# A nanobody on the helices of a DhaL domain

The starting design is a 114-residue nanobody that lays all three of its CDR loops against a largely helical face of a DhaL domain-containing protein from a Marinimicrobia bacterium.

Target: MKIKYIDGFRLQRAFQAGINHVITRKDYLNKINVFPVPDGDTGTNMAFTLATISEETKSNNNKQVSKVADAIADASLNGARGNSGSILAQFFVGFADGVSQLQKLTPKRFSQAIRTAKNYSYDALSEPKEGTILSVISDWADSVKNIHEKHDDFVKILDFAFEEAKESLRKTPEKLAILKKSGVVDAGAQGFVDFLEGIQHFI

Starting nanobody: QVQLVESGGGLVQAEGSLRLSCLVSGDADLKYALGWYRQAPGKQREFVARIFPRFPDEYADSVRGRFTISKDNSKKTLYLQMGSLQPEDTAVYYCRLVGGEGYWGQGTQVTVSS

Backbone model:
């Protein structure tokens, strides 16, 4: 099936699928959480943030993509918890700003919004660090930009970008010594990939 | 093309004030997050203040209570009101637009004499 546009109904359903998958992964995310300290709460903070967003937006029924994105951003500000929650909140706010006033998303408009979301997520921290969720967000945004120039089918674009995000995740220990020593990937980065995986299975 | 042009820098005595401006021109929308960063000689660029459409304004701890960020959408201008200036505030100040590719101005020099 070929998907050339994402409207608000599709965005809402894809987003909920992504959230639900991350929530099922909470205990694993907490298990692998070693950066910046092994406090075991990354999965809990991401799950709390995403559950709040899900609860506040689950009744949304709006075809206009910008309205759905706005609702997600507003909910993420209410639910943001911990570093991972703050980065996700900034990501969603940047995405909403990037799609402001749009009715639906083409691949080009989606790519532009994802890049704004990436920039906001990097500005969420005073010292952004590679080998974290930020590396995966950045590599994913780059892959969407590169592939949408060659394809106009969201199924192919998101499938390709998801594979690139998984490869970026696998490389996080190469960029951050505590991960390499512990033999794990970054927990926040894994959570973002889990979110993308939920979206991928929905499509 | 988006361009960011800072102005309002200069030499000021300690405890003085300056107001920086950043004119945003081109196909830019002031709905995006905007901010001020600074770079002192021999140091890395550091965050100063940021205005988000939907978050409270943020400030570096070193400037909290002394600096105020604001914007005027009709003039497409971002401002930084700097008060109680200290020699440690001496730096090149940069305007940043976070949307799209992430844009920077060329900077304006602020020098605070003791």
């Amino acid at each position: 099936m070929k998907i050339k546009y994402i409207d608000g109904f599709r965005l809402q359903r894809a987003f909920q699928a992504g959230i639900n998958h991350v929530i099922t992964r909470k205990d694993y995310l907490n298990k692998i959480n070693v950066f910046p300290v092994p406090d075991g709460d990354t999965g809990t903070n991401m799950a709390f943030t995403l559950a709040t967003i899900s609860e506040e937006t689950k009744s949304n029924n709006n075809k206009q993509v910008s309205k759905v994105a706005d609702a997600i951003a507003d909910a993420s500000l209410n639910g943001a918890r911990g570093n991972s929650g703050s980065i996700l909140a900034q990501f969603f706010v940047g995405f909403a700003d990037g799609v402001s006033q749009l009715q639906k998303l083409t691949p080009k408009r989606f790519s532009q919004a994802i890049r704004t979301a990436k920039n906001y997520s990097y500005d969420a921290l005073s010292e952004p660090k590679e080998g974290t969720i930020l590396s995966v967000i950045s590599d994913w945004a780059d892959s969407v930009k590169n592939i949408h120039e060659k394809h106009d089918d969201f199924v192919k674009i998101l499938d390709f970008a998801f594979e690139e995000a998984k490869e970026s995740l696998r490389k996080t220990p190469e960029k951050l010594a505590i991960l390499k020593k512990s033999g794990v990937v970054d927990a926040g980065a894994q959570g973002f990939v889990d979110f993308l995986e939920g979206i991928q299975h929905f499509i | 093309q988006v361009q960011l042009v800072e102005s309002g820098g200069g030499l000021v005595q300690a405890e003085g004030s300056l107001r920086l401006s950043c004119l945003v021109s081109g196909d830019a929308d002031l709905k995006y997050a905007l901010g001020w960063y600074r770079q002192a000689p021999g140091k890395q660029r550091e965050f100063v203040a940021r205005i988000f459409p939907r978050f409270p304004d943020e400030y570096a701890d070193s400037v909290r209570g002394r600096f105020t960020i604001s914007k005027d959408n009709s003039k497409k201008t971002l401002y930084l009101q700097m008060g109680s200036l200290q020699p440690e505030d001496t730096a090149v100040y940069y305007c940043r637009l976070v949307g799209g590719e992430g844009y920077w101005g060329q900077g304006t020099q602020v020098t605070v004499s003791s």

Numbering runs sequentially along each chain, with no antibody scheme. Every structure and binding outcome here is computed, and none comes from an experiment.

CDR1 rests on the target's Asp97, Thr116 and Tyr120. CDR2 reaches the stretch from Asp70 to Asp97, while CDR3 runs along the helix from Arg115 to Asp123. Each variant is built on the incumbent, the best design so far. Edited residues always belong to the nanobody, and the partners they touch belong to the target.

## The loops across the helical face

Q: Lys31 grazes the target's Asp97 and Ser100, Ala33 packs and backbone-bonds to Tyr120, and Arg54 forms salt bridges with Asp70 and Asp97. How does binding change with lysine 31 to tyrosine, alanine 33 to leucine and arginine 54 to glycine?

A: Predicted binding erodes sharply, and no reliable pose emerges. Losing the salt bridges is a plausible cause, though the edits cannot be separated.

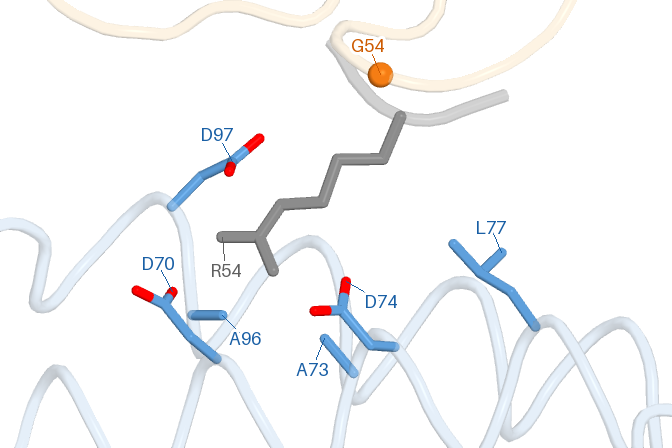
Arginine 54 to glycine near target Asp70 and Asp97, laid onto the earlier pose, with the old side chain gray, the new one orange and target residues blue. Only one of the repeated predictions is pictured each time, with dashes for its possible hydrogen bonds; the text counts only contacts that most of the models share.

Q: Val98 packs against the target's Asn119 and Tyr120, and its backbone hydrogen-bonds to Asn119. Which binds more strongly, the incumbent or valine 98 to phenylalanine?

A: The incumbent is predicted to. The variant's placement is uncertain, perhaps because a ring is too bulky this close to the helix.

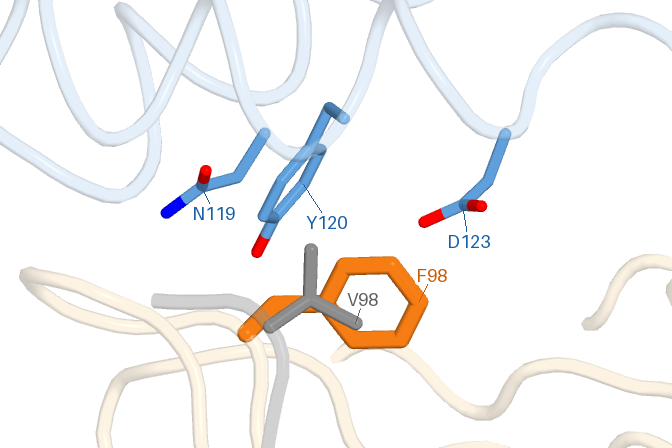
Valine 98 to phenylalanine beside target Asn119, Tyr120 and Asp123.

Q: Lys31 lightly touches the target, Arg54 pairs with Asp70 and Asp97, and Gly100 backbone-bonds to Thr116 and Asn119. Do lysine 31 to valine, arginine 54 to aspartate and glycine 100 to serine raise, lower or preserve binding?

A: They lower predicted binding and leave the pose unresolved. An aspartate facing other aspartates would be repelled, which may contribute.

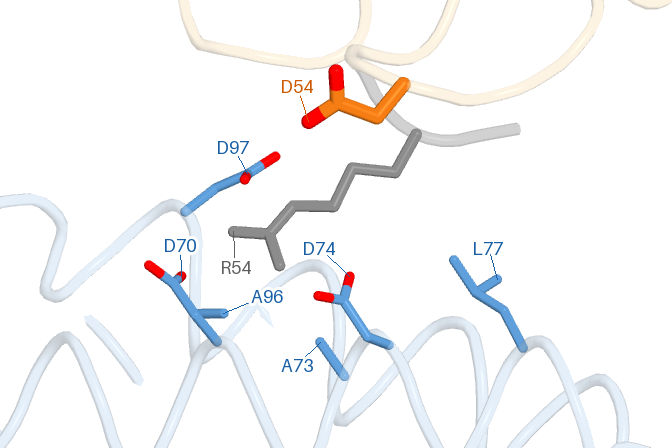
Arginine 54 to aspartate near target Asp70, Asp74 and Asp97, laid onto the earlier pose.

Q: Beside Arg54 and its salt bridges, Phe55 packs against the target's Leu77 and Val93. Gly99 skims Thr116, Asn119 and Tyr120. What follows from arginine 54 to asparagine, phenylalanine 55 to alanine and glycine 99 to arginine?

A: Modelled binding falls steeply, with no trustworthy pose. CDR2 gives up both charge and hydrophobic surface, and either could matter.

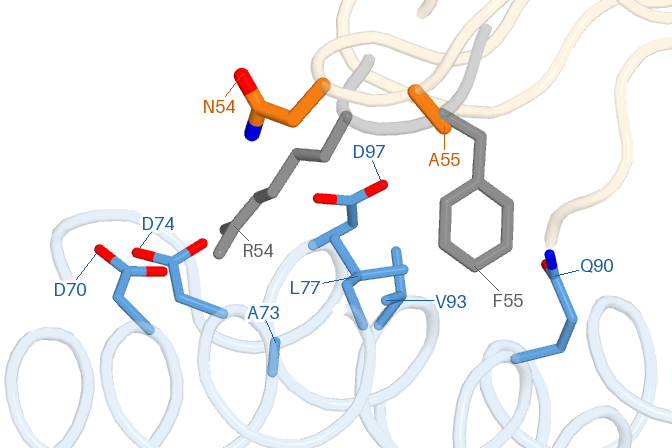
Arginine 54 to asparagine and phenylalanine 55 to alanine near target Asp70, Leu77, Val93 and Asp97, laid onto the earlier pose.

## Around the target's Asp123

Q: Arg96 forms a salt bridge with the target's Asp123. How does arginine 96 to isoleucine rank against the incumbent?

A: The incumbent is predicted to bind far more strongly. The variant finds no convincing pose, probably because isoleucine cannot offer the aspartate a charged partner.

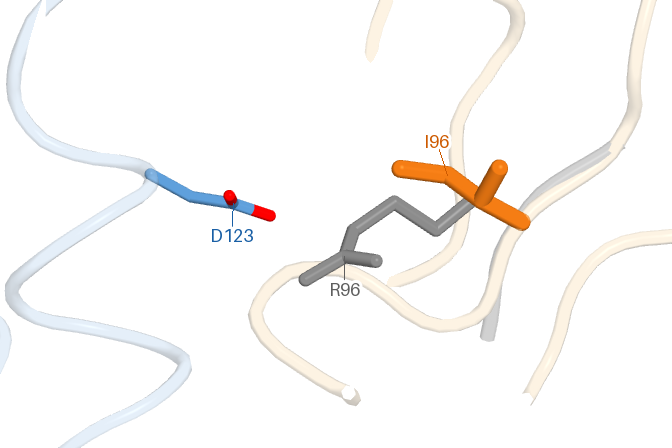
Arginine 96 to isoleucine near target Asp123, laid onto the earlier pose.

Q: Arg50 only brushes the same Asp123. Does arginine 50 to glutamine raise, lower or preserve binding?

A: It lowers predicted binding greatly, and the pose becomes uncertain. So light a contact does not explain this, although positive charge may help at a distance.

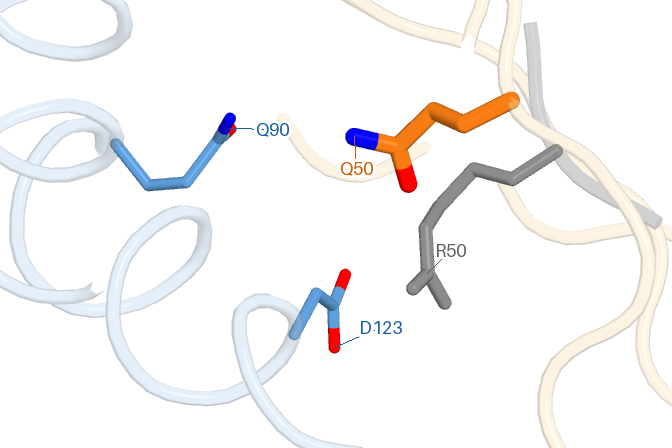
Arginine 50 to glutamine near target Gln90 and Asp123.

Q: Tyr32 lies against the target's Asp97 and Thr116, Arg96 pairs with Asp123, and Gly99 skims the helix at Asn119. What do tyrosine 32 to isoleucine, arginine 96 to aspartate and glycine 99 to leucine do?

A: Computed binding drops heavily, with no settled pose. Reversing the charge opposite Asp123 is a likely contributor, given the earlier isoleucine result.

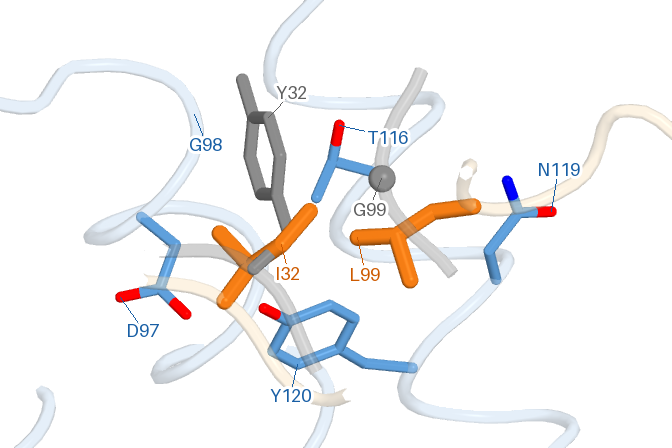
Glycine 99 to leucine and tyrosine 32 to isoleucine near target Asp97, Thr116 and Asn119, laid onto the earlier pose.

## The CDR2 tip and the CDR3 turn

Q: Phe55 covers the target's Leu77 and Val93, Arg96 pairs with Asp123, and Glu101 with Arg115 and Lys145. Which is stronger, the incumbent or a variant with phenylalanine 55 to asparagine, arginine 96 to tyrosine and glutamate 101 to glutamine?

A: The incumbent, by a wide predicted margin. The variant cannot be placed reliably. Losing Arg96 might suffice, so the other edits remain hard to judge.

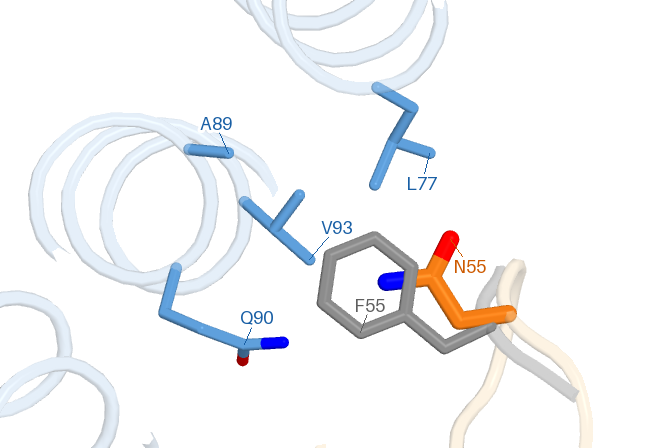
Phenylalanine 55 to asparagine near target Leu77 and Val93, laid onto the earlier pose.

Q: Arg54 holds the target's Asp70 and Asp97, Phe55 meets Leu77 and Val93, and Gly99 passes close to Asn119. Which way does binding move with arginine 54 to glycine, phenylalanine 55 to glycine and glycine 99 to threonine?

A: Far down in the prediction, without a dependable pose. Adjacent glycines strip away contacting side chains and may also loosen CDR2.

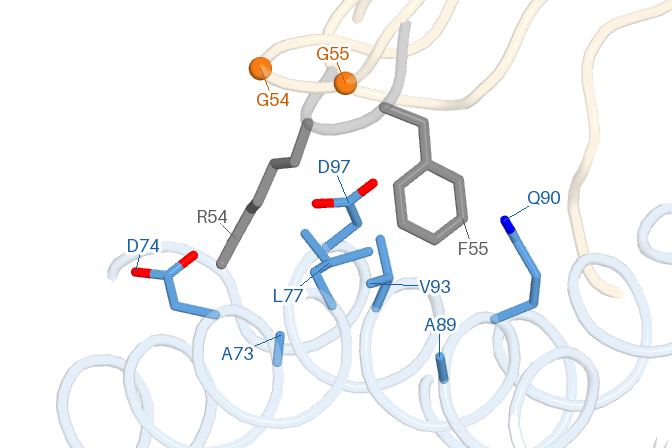
Arginine 54 and phenylalanine 55, each to glycine, near target Leu77, Val93 and Asp97, laid onto the earlier pose.

Q: Ala33 packs and backbone-bonds to the target's Tyr120, Glu101 pairs with Arg115 and Lys145, and Gly102 grazes Asn119. How do alanine 33 to glycine, glutamate 101 to aspartate and glycine 102 to proline affect binding?

A: They are expected to erode it severely, and no clear pose appears. Proline might distort CDR3, while the shorter side chains might fall short of their partners.

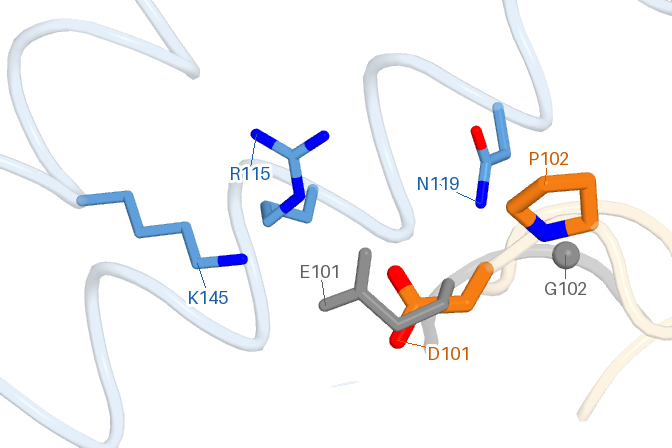
Glutamate 101 to aspartate and glycine 102 to proline near target Arg115, Asn119 and Lys145, laid onto the earlier pose.

Q: Phe52 leans on the target's Tyr120, Arg54 pairs with Asp70 and Asp97, and Phe55 rests on Leu77 and Val93. How does a variant with phenylalanine 52 to tyrosine, arginine 54 to asparagine and phenylalanine 55 to tyrosine rank?

A: Its predicted binding is far below the incumbent's, and its pose is doubtful. Both rings survive, suggesting that the lost charge or the added hydroxyls are responsible.

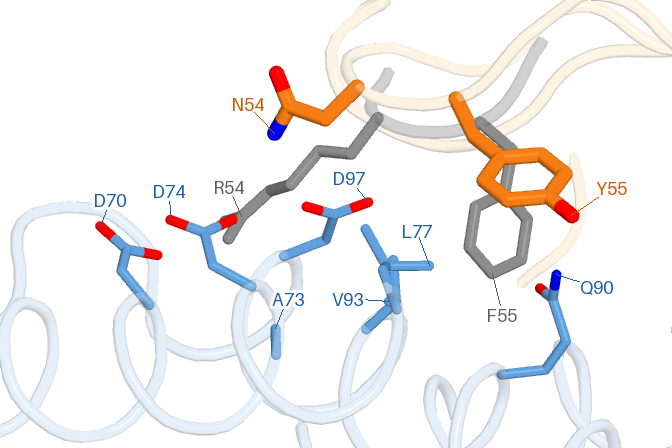
Phenylalanine 55 to tyrosine and arginine 54 to asparagine near target Asp70, Leu77, Val93 and Asp97, laid onto the earlier pose.

## Along the helix at Asn119

Q: Ala33 packs and backbone-bonds to the target's Tyr120, Gly99 skims Asn119, and Gly100 backbone-bonds to Thr116 and Asn119. Do alanine 33 to leucine, glycine 99 to serine and glycine 100 to aspartate raise, lower or preserve binding?

A: They raise predicted binding, and this variant becomes the incumbent. Leu33 and Asp100 keep the old contacts, and Asp100 also packs against Gln112. Ser99 gains a backbone hydrogen bond to Asn119 as the nanobody's Val98 loses one, and its Lys31 settles against the target's Ser100. CDR3 may fit the helix better, but no single edit can take the credit.

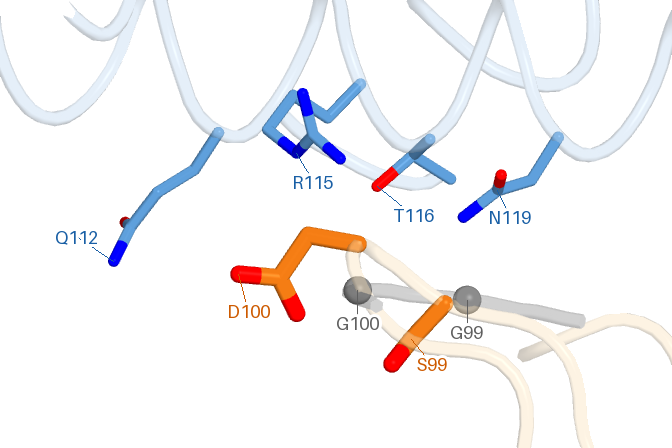
Glycine 100 to aspartate and glycine 99 to serine beside target Gln112, Thr116 and Asn119.

Q: Val98 now simply packs against the target's Asn119 and Tyr120. What does valine 98 to threonine do?

A: It boosts modelled binding and is carried forward. Thr98 keeps that packing, reaches Asp123 and hydrogen-bonds to it. The nanobody's Pro53 gains contact with Asp97, while Lys31 eases off Ser100. Threonine probably suits this spot because, unlike phenylalanine, it stays valine-sized, and it adds a hydroxyl.

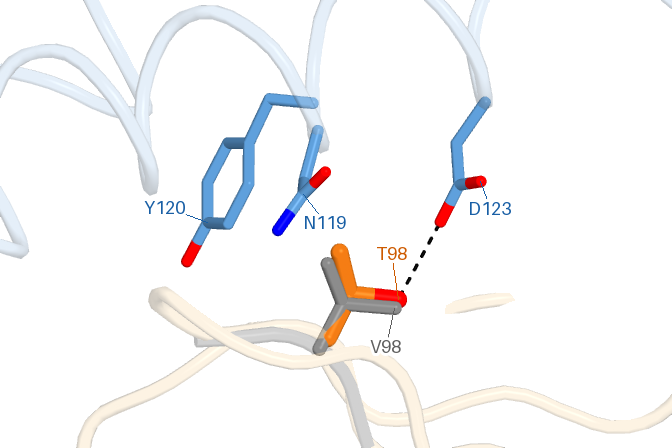
Valine 98 to threonine beside target Asn119, Tyr120 and Asp123.

## CDR2 and the edge of CDR3

Q: Pro53 packs against the target's Asp97, Arg54 pairs with Asp70 and Asp97, and Phe55 covers Ala73, Asp74, Leu77 and Val93. Which is stronger, the incumbent or a variant with proline 53 to arginine, arginine 54 to isoleucine and phenylalanine 55 to tyrosine?

A: The incumbent is predicted to be much stronger. The pose shifts: Arg53 merely brushes Val93, and Ile54 and Tyr55 hold no lasting contact. An arginine one position over apparently cannot stand in for Arg54 in this altered loop.

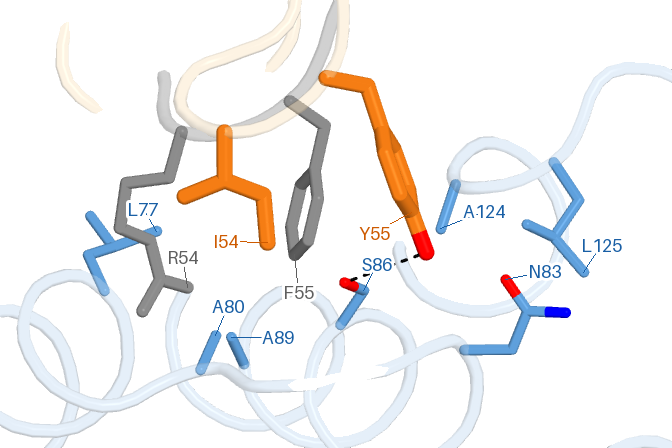
Phenylalanine 55 to tyrosine and arginine 54 to isoleucine near target Leu77, Ala80 and Ala124, with the old binder laid onto the new pose.

Q: Gly102 scarcely meets the target's Asn119. Does glycine 102 to histidine raise, lower or preserve binding?

A: It raises computed binding, giving a new incumbent. His102 packs against Asn119, the nanobody's Arg50 forms a salt bridge with Asp123, and Lys31 returns to Ser100. Thr98 loses its contacts with Tyr120 and Asp123. The gain may reflect both the added surface and this resettling.

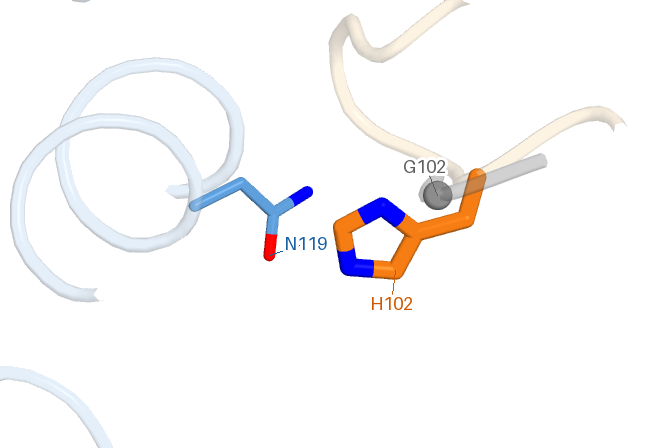
Glycine 102 to histidine beside target Asn119.

Q: Phe52 now packs against the target's Gln90 and Asp123, Phe55 against Leu77 and Gln90, and Ser99 backbone-bonds to Asn119. How does binding respond to phenylalanine 52 to tryptophan, phenylalanine 55 to leucine and serine 99 to threonine?

A: Predicted binding improves, and all three edits are kept. Trp52 extends its packing to Ala124, Leu55 retains Leu77, and Thr99 preserves the backbone bond. The nanobody's Thr98 regains Tyr120, while Lys31 loses its packing and Arg54 a hydrogen bond to Asp70's backbone. The broader ring may fill space better, though its effect is not isolated.

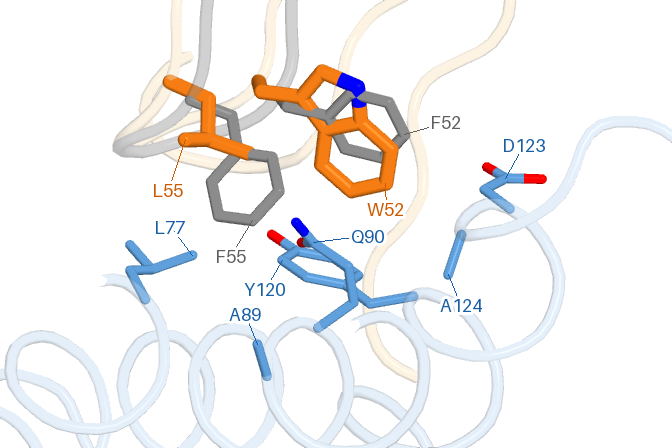
Phenylalanine 52 to tryptophan and phenylalanine 55 to leucine near target Leu77, Gln90, Asp123 and Ala124.

Q: Arg54 forms salt bridges with the target's Asp70, Asp74 and Asp97 and lies against Leu77 and Val93. How does arginine 54 to glutamine rank?

A: The incumbent is expected to bind far more strongly. Gln54 only grazes this patch, and small gains at the nanobody's Lys31, Arg50 and Trp52 do not compensate. This lone edit suggests that the site needs arginine's charge and reach, consistent with every earlier replacement.

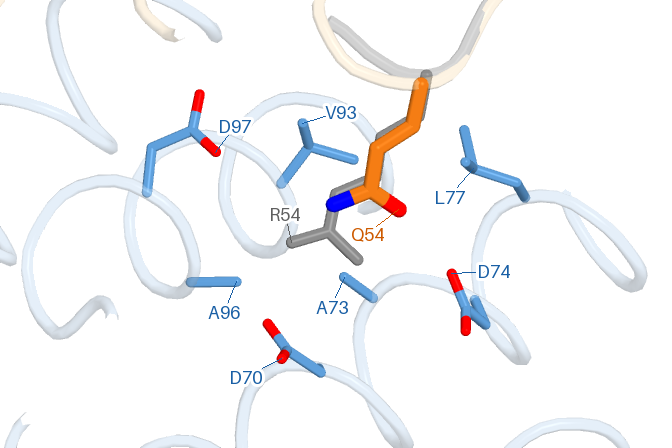
Arginine 54 to glutamine near target Asp70, Asp74, Leu77, Val93 and Asp97.

## The whole interface

The best design carries Leu33, Trp52, Leu55, Thr98, Thr99, Asp100 and His102. It is predicted to bind far better than the start, with a confidently modelled interface.

Final nanobody: QVQLVESGGGLVQAEGSLRLSCLVSGDADLKYLLGWYRQAPGKQREFVARIWPRLPDEYADSVRGRFTISKDNSKKTLYLQMGSLQPEDTAVYYCRLTTDEHYWGQGTQVTVSS

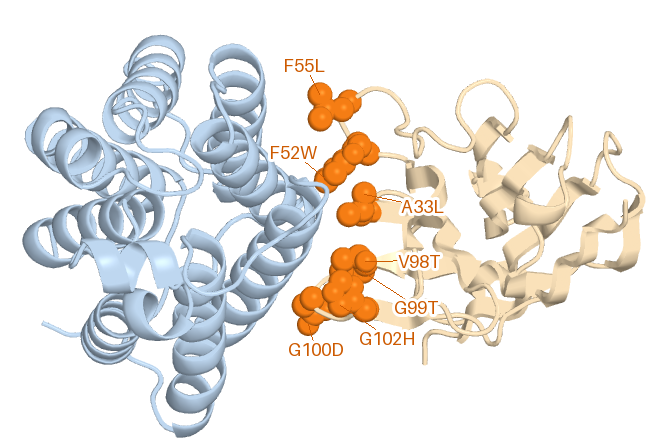
The final complex, with the target pale blue, the nanobody pale orange and side chains that differ from the start as orange spheres.

The predictions favor positive charge facing the target's aspartates: Arg54 among Asp70, Asp74 and Asp97, and Arg50 and Arg96 at Asp123. Replacing any of these arginines alone causes a large predicted loss.

Along the target's Thr116, Asn119 and Tyr120, they favor a compact threonine at nanobody position 98, histidine at 102, and backbone hydrogen bonds from 33, 99 and 100. They also favor hydrophobic packing from Leu33 on the target's Tyr120, Trp52 near Gln90 and Ala124, and Leu55 on Leu77, although these residues arrive only in combined edits.

The predictions argue against neutral or acidic replacements for the three arginines, a bulky ring at 98 and, less certainly, tiny or polar side chains at 55.